# Worked example: fitting a nanobody to an acidic patch on a bacterial deaminase

The target is 2-iminobutanoate/2-iminopropanoate deaminase from Bacteria, an enzyme that helps clear reactive imine intermediates of amino acid metabolism. The sequence used here may be one domain of it.

Target sequence: MQFISTENAPRPGGHYSQAVVHRGIVYAAGQLPIVPETGEKCLGTVEEQTERALMNLEAVLEAAGSGRDRVLRVTVYVSDISLWNRVNAVYAEFFGDHRPARTVVPTRDLHYGFFVEIDAVAATNSGTD

The binder is a nanobody of 126 residues, a single antibody domain that meets its target mainly through its CDR loops.

Starting binder sequence: DVQLVESGGGLVQAGGSLRLSCAASGFTFSESPMYWGRQAPGKGREWVSGISSSGGNTAYASSVKGRFTISRDNAKNTLYLQMNNLKPEDTALYYCVKTNRKYGTYRLRESDVAYWGQGTQVTVSS

Residues are numbered sequentially along each chain as shown, not by an antibody scheme. All structures and outcomes here are computed, not measured, so every effect on binding should be read as a prediction.

The site on the target is rich in negative charge. Its helices present E47, E48, E51, E58, E62 and E93, with the basic residues R52 and R68 among them and M55, A89, V90 and F94 offering apolar surface. In the starting model, binder residues S54 and N57 in CDR2 hydrogen-bond to target residues E48 and E51, while framework residue K65 pairs with E37. CDR3 supplies the rest: Y103 lies against E47, A89, V90 and E93, Y106 covers E51, M55 and F94, and R107 and R109 form salt bridges with E62 and D69. Each design below changes the running best, which at first is this starting binder.

1. The first design combines N57H in CDR2 with Y106S in CDR3. Together they are predicted to be neutral, so the starting binder remains the running best. N57 used its side chain to hydrogen-bond to the backbone of target E48 and to E51. H57 keeps the first bond, loses the second, and rests against E51, R52 and M55 instead. Y106 covered E51, M55 and F94, whereas S106 gives up that contact for a hydrogen bond to E58. R107 also loses its backbone hydrogen bond to R68. Contacts are exchanged more than added, which may be why the prediction hardly moves.

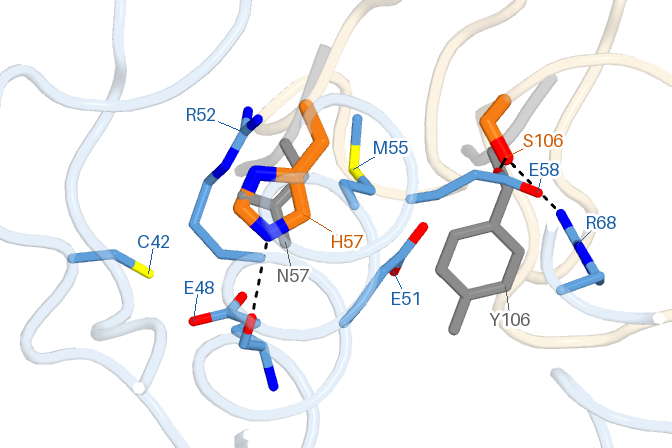
N57H and Y106S, with the old side chains in gray, the new ones in orange and target residues including E48, E51, M55 and E58 in blue. These views use one predicted model apiece and draw its polar contacts as dashes; the text goes by what most predictions agree on, which may be fewer bonds.

2. Next come Y103W and R109E, both in CDR3. The pair is predicted to impair binding, and the running best stays in place. W103 still lies against target residues E47, A89 and V90, but it loses its contact with E93 and the backbone hydrogen bond there. R109 had lain along R68 and formed a salt bridge with D69; E109 makes no steady contact. Nearby, R101 no longer touches E93, and R107 loses both its salt bridge with E62 and its backbone bond to R68. One likely factor is charge, since E109 puts a negative side chain into a strongly negative neighborhood, but the two mutations were not tested apart.

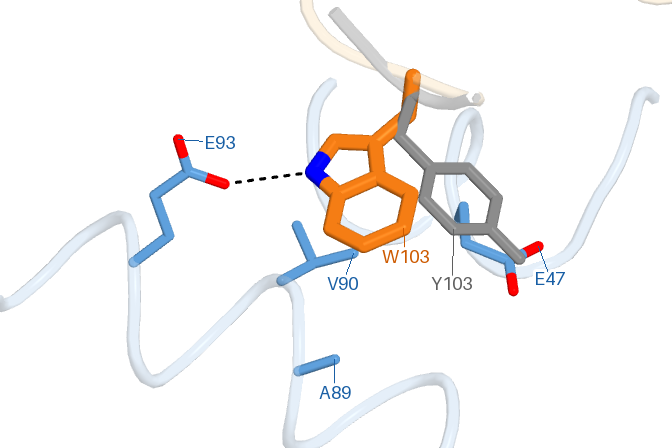
Y103W, with the old binder laid onto the new pose, beside target residues E47, A89, V90 and E93.

3. This design carries Y103K and its CDR3 neighbor G104Y. It is much less likely to bind, by the model, and is not carried forward. In the running best, Y103 lies across target residues E47, A89, V90 and E93, and G104 only grazes E51 and E93. The model cannot place either new side chain reliably, so there are no new contacts to compare. Lysine's positive charge might seem suited to these glutamates, but it lacks the flat aromatic ring of tyrosine, and that loss may matter more. The added bulk at 104 could equally be to blame.

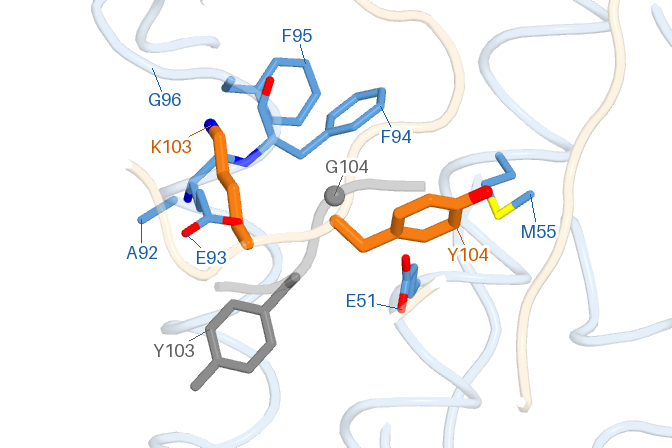
Y103K and G104Y, with the variant laid onto the earlier design's pose, near target residues E51, M55, E93 and F94.

4. K102Y and Y106I, again in CDR3, are tried together. They are expected to hurt binding, and the running best is unchanged. K102 meets target E93 through its backbone, a bond that does not depend directly on the side chain, while Y106 covers E51, M55 and F94. Neither replacement has a dependable position in the model. Isoleucine is apolar but smaller than tyrosine and has no ring, so it may cover that surface less well; the contacts cannot show whether this or K102Y is responsible.

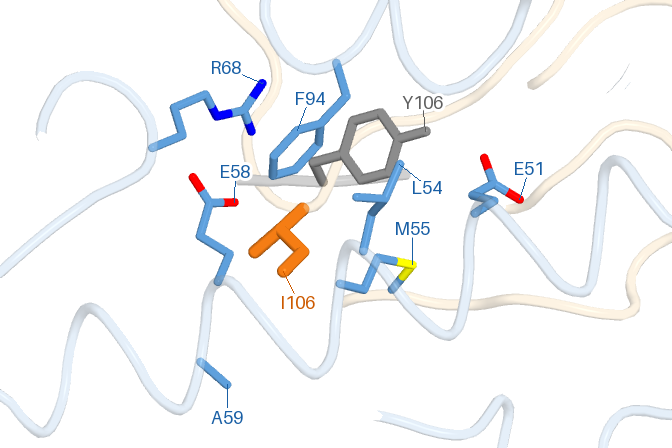
Y106I beside target residues E51, M55, E58, R68 and F94.

5. Here N57Y in CDR2 is paired with R107H in CDR3. The combination is computed to be strongly unfavorable, and the running best stands. N57 held the backbone of target E48 and the side chain of E51, and R107 formed a salt bridge with E62 as well as a backbone hydrogen bond to R68. Neither new residue can be placed with confidence. Histidine carries much less positive charge than arginine at neutral pH, so a weakened attraction to E62 is a plausible contributor, though the larger side chain at 57 may be another.

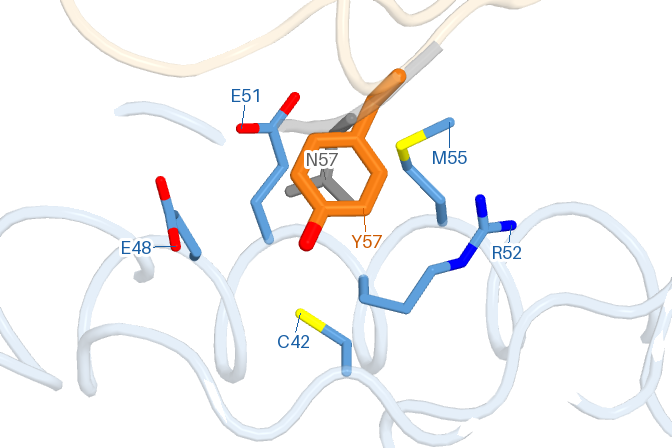
N57Y beside target residues E48, E51, R52 and M55.

6. K102R and Y106S are introduced together in CDR3. This pair is predicted to improve binding, and the design becomes the running best. R102 keeps the backbone hydrogen bond to target E93 that K102 made. S106 gives up the contact of Y106 with E51, M55 and F94 and hydrogen-bonds to R68. Y103 now also reaches E51, but T105 loses both its hydrogen bonds to E51, and R107 loses its backbone bond to R68. More contacts are lost than gained, so the contacts do not explain the improvement, and the two mutations cannot be credited separately.

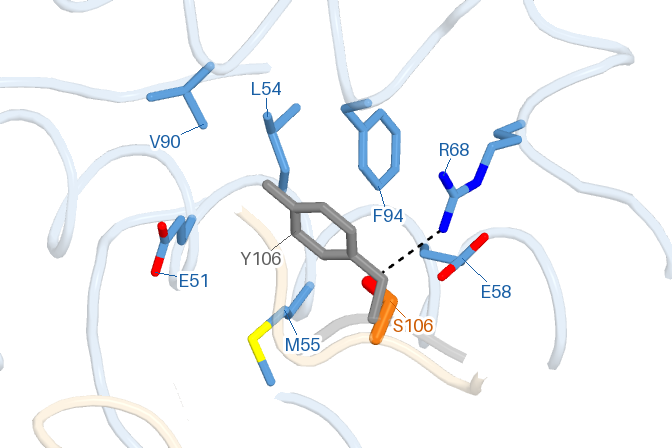
Y106S beside target residues E51, M55, E58, R68 and F94.

7. Two CDR3 mutations follow, Y103R and R109D. Together they are predicted to be highly deleterious, so the running best holds. Y103 now lies against target residues E47, E51, A89, V90 and E93 and bonds to E93 through its backbone, while R109 sits close to the like-charged R68. The model offers no trustworthy position for either replacement. As with lysine earlier, arginine brings a positive charge but no aromatic ring, which may be the costlier change; the part played by R109D remains unknown.

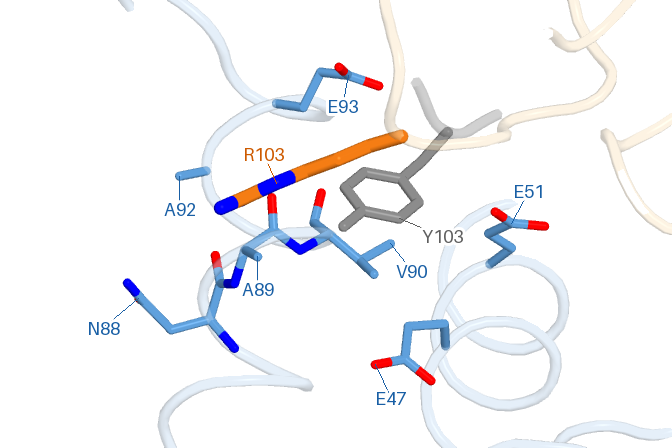
Y103R, with the variant laid onto the earlier design's pose, near target residues E47, E51, A89, V90 and E93.

8. Y103S and S106W shift bulk from one CDR3 position to another. The exchange is less likely to bind, by the model, and is set aside. S103 keeps the backbone bond to target E93 and adds one from its side chain, but of the surface Y103 covered it still touches only V90. W106 loses the hydrogen bond to R68 and spreads over E51, R68, V90, E93 and F94. A small serine cannot cover what a tyrosine does, and the broad new contact at 106 apparently does not compensate.

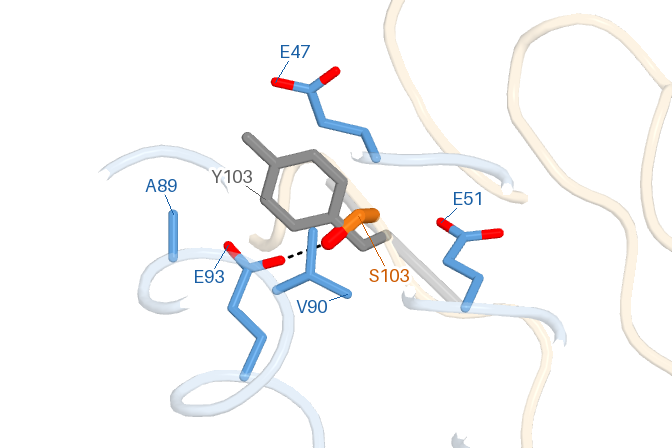
Y103S beside target residues E47, E51, A89, V90 and E93.

9. T58Q in CDR2 is joined to Y103R in CDR3. The result is predicted to be severely deleterious, and the running best is retained. T58 only brushes target residues R52 and M55, whereas Y103 has the broad contact already described. Neither new side chain settles into a reliable position. Y103R has now fared badly beside two different partners, which makes the loss of tyrosine a reasonable suspect, although it has never been tested alone.

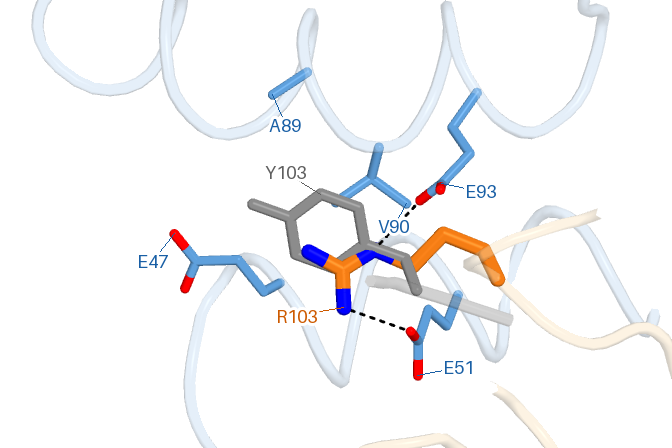
Y103R beside target residues E47, E51, A89, V90 and E93.

10. A59I in CDR2 and R101K in CDR3 make up this design. It is computed to be about neutral, and the running best does not change. A59 had only a light contact with target M55, and I59 rests against it more fully. R101 lay against E93 and hydrogen-bonded to its backbone through the side chain; K101 keeps the first contact and loses the second. A modest apolar gain may offset a modest polar loss.

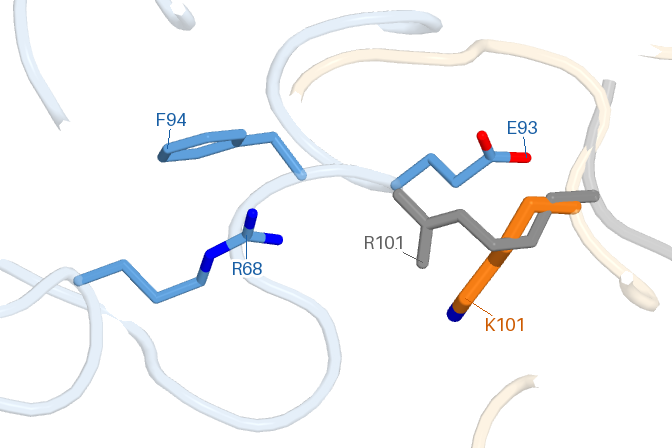
R101K beside target residues R68, E93 and F94.

11. S54Y in CDR2 is combined with Y103I in CDR3. The pair is expected to hurt binding badly and is not adopted. S54 hydrogen-bonds to target E48, and Y103 covers E47, E51, A89, V90 and E93. No dependable contacts can be read for either new residue. Isoleucine could suit A89 and V90, but it has neither the ring nor the hydroxyl of tyrosine; S54Y may also contribute by putting a bulky group where a small one had fitted.

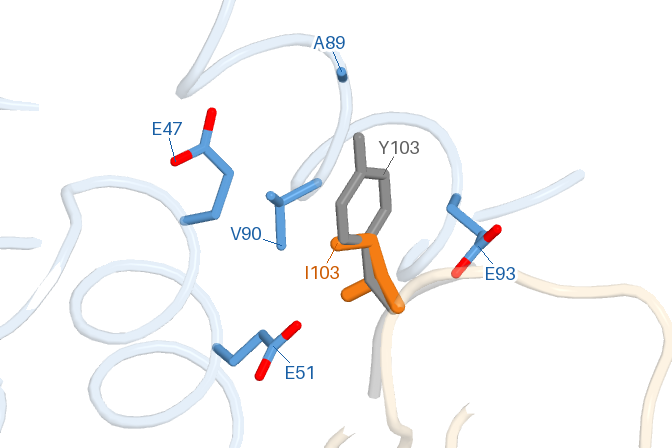
Y103I, with the variant laid onto the earlier design's pose, near target residues E47, E51, A89, V90 and E93.

12. Y103E and S106M are the next CDR3 mutations. They are predicted to impair binding severely, leaving the running best as it was. Y103 sits among target residues E47, E51 and E93, and S106 hydrogen-bonds to R68. The model gives neither replacement a firm position. A glutamate at 103 would bring negative charge toward three glutamates, so repulsion is a likely part of the problem, while methionine at 106 cannot replace serine's hydrogen bond.

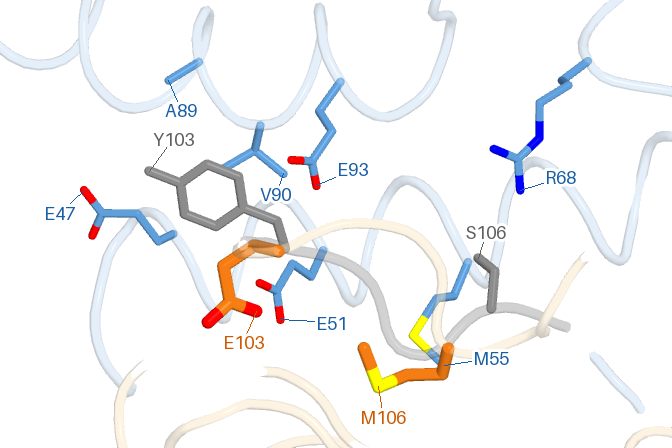
Y103E and S106M, with the variant laid onto the earlier design's pose, near target residues E47, E51, R68 and E93.

13. G56S in CDR2 accompanies A114D, near the end of CDR3. The design is predicted to be beneficial and becomes the running best. G56 had a slight contact with target E48, and S56 has slight contacts with E48 and E51. Position 114 has no steady target contact before or after. Elsewhere, N57 now rests against E51, and S106 exchanges its bond to R68 for contact with M55 and a backbone hydrogen bond to E58. These shifts are modest and do not show which mutation matters.

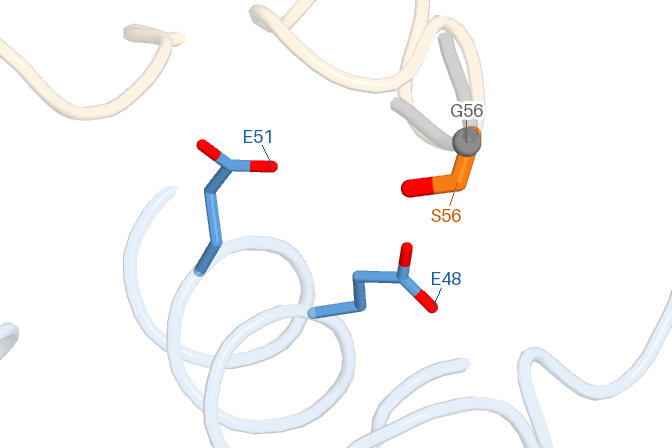
G56S beside target residues E48 and E51.

14. S52R in CDR2 and R109K in CDR3 both place basic residues near the acidic patch. Even so, the pair is computed to be very unfavorable, and the running best remains. The binder's new R52 forms salt bridges with target E48 and E51, where S52 had hardly any contact. R109, however, had paired with E58 and E62 and lain along R68, and K109 pairs only with D69. N57 loses its contacts with E51, and T58 loses its backbone bond to the target's own R52. The new salt bridges may simply cost too many existing contacts.

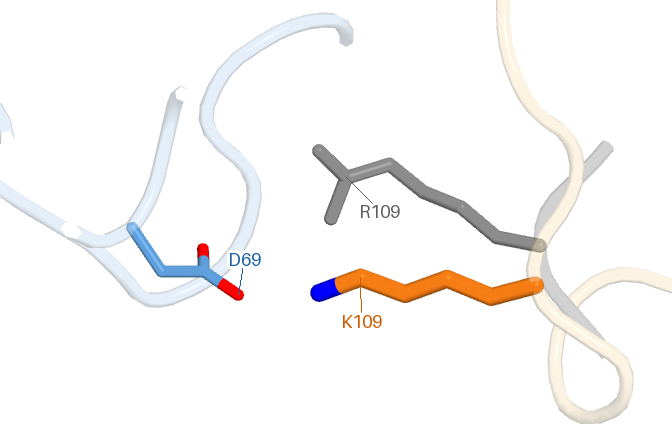
R109K, with the old binder laid onto the new pose, beside target residue D69.

15. S56R in CDR2 is paired with G104M in CDR3. Together they are predicted to improve binding, and this design becomes the running best. S56 touched target E48 and E51 only lightly; R56 lies against G44 and E48 and forms a salt bridge with E48. M104 keeps the backbone hydrogen bond to E51 that G104 made and adds side-chain contact with E51 and M55. Opposite charge at 56 and apolar contact at 104 both offer plausible reasons, but their shares cannot be separated.

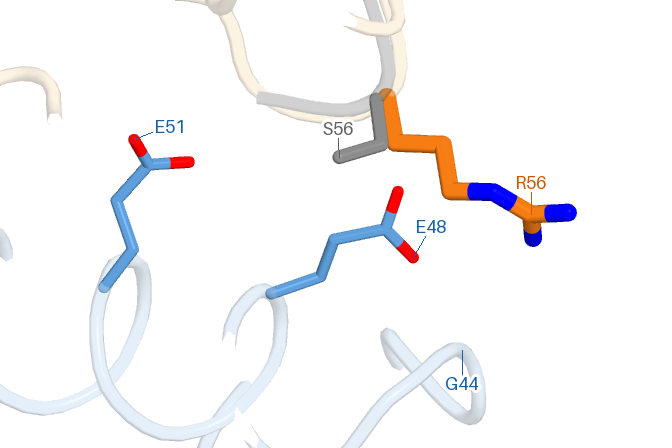
S56R beside target residues G44, E48 and E51.

16. R56D in CDR2 and S106Q in CDR3 are tested together. The pair is predicted to be deleterious, so the running best stays. D56 still touches target E48 but now faces it with like charge, and contact with G44 is gone. Q106 keeps the backbone bond to E58 but loses the side-chain bond to E58 and the contact with M55. R109 gains a salt bridge with D69 and loses the one with E62, and Y103 no longer touches E51. Repulsion between D56 and E48 is a likely contributor.

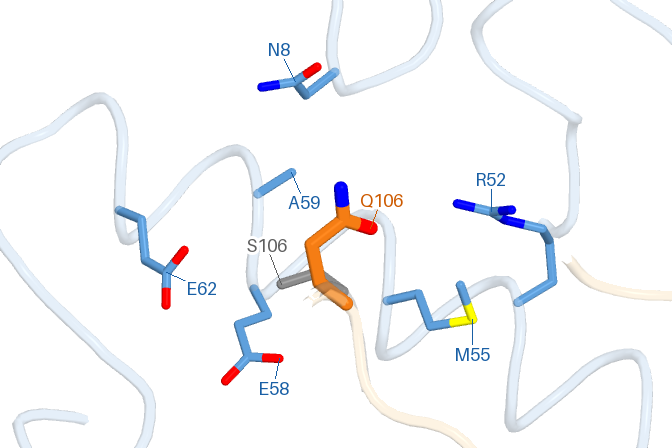
S106Q beside target residues M55, E58, A59 and E62.

The overall best is therefore the design that gained S56R and G104M. Relative to the starting binder it carries G56R, K102R, G104M, Y106S and A114D, and its predicted binding is far better.

Final binder sequence: DVQLVESGGGLVQAGGSLRLSCAASGFTFSESPMYWGRQAPGKGREWVSGISSSGRNTAYASSVKGRFTISRDNAKNTLYLQMNNLKPEDTALYYCVKTNRRYMTSRLRESDVDYWGQGTQVTVSS

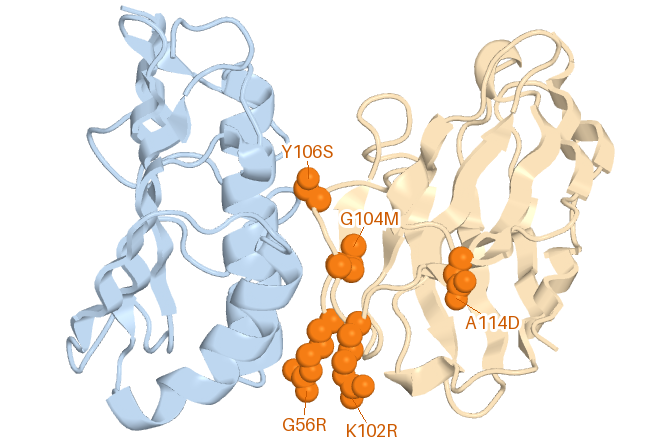
The whole final complex, with the target in pale blue, the binder in pale orange and the side chains that differ from the start as orange spheres.

What does this target want from a binder? The predictions favor a tyrosine at position 103, set against E51, V90 and E93. Tryptophan, lysine, arginine, serine, isoleucine and glutamate all fared worse there, though always beside a second mutation. They also favor basic side chains facing the glutamates. R107 pairs with E62, R109 with E58 and E62, and R56 with E48, and every design that replaced one of these three arginines lost ground. Charge alone is not enough, as S52R with R109K shows.

Small polar residues appear to suit the tighter places. S54 and N57 bond to E48 and E51, and a tyrosine at either accompanied a steep predicted loss, while histidine at 57 was tolerated. Serine at 106 appears in a neutral pair and an improved one, whereas isoleucine, tryptophan, methionine and glutamine there all belonged to weaker designs. At 104, methionine accompanied a gain and tyrosine a loss. What the predictions advise against is acidic side chains at 56, 103 and 109, and bulk at 54 or 57. Because every design changed two residues at once, these remain patterns to test one mutation at a time.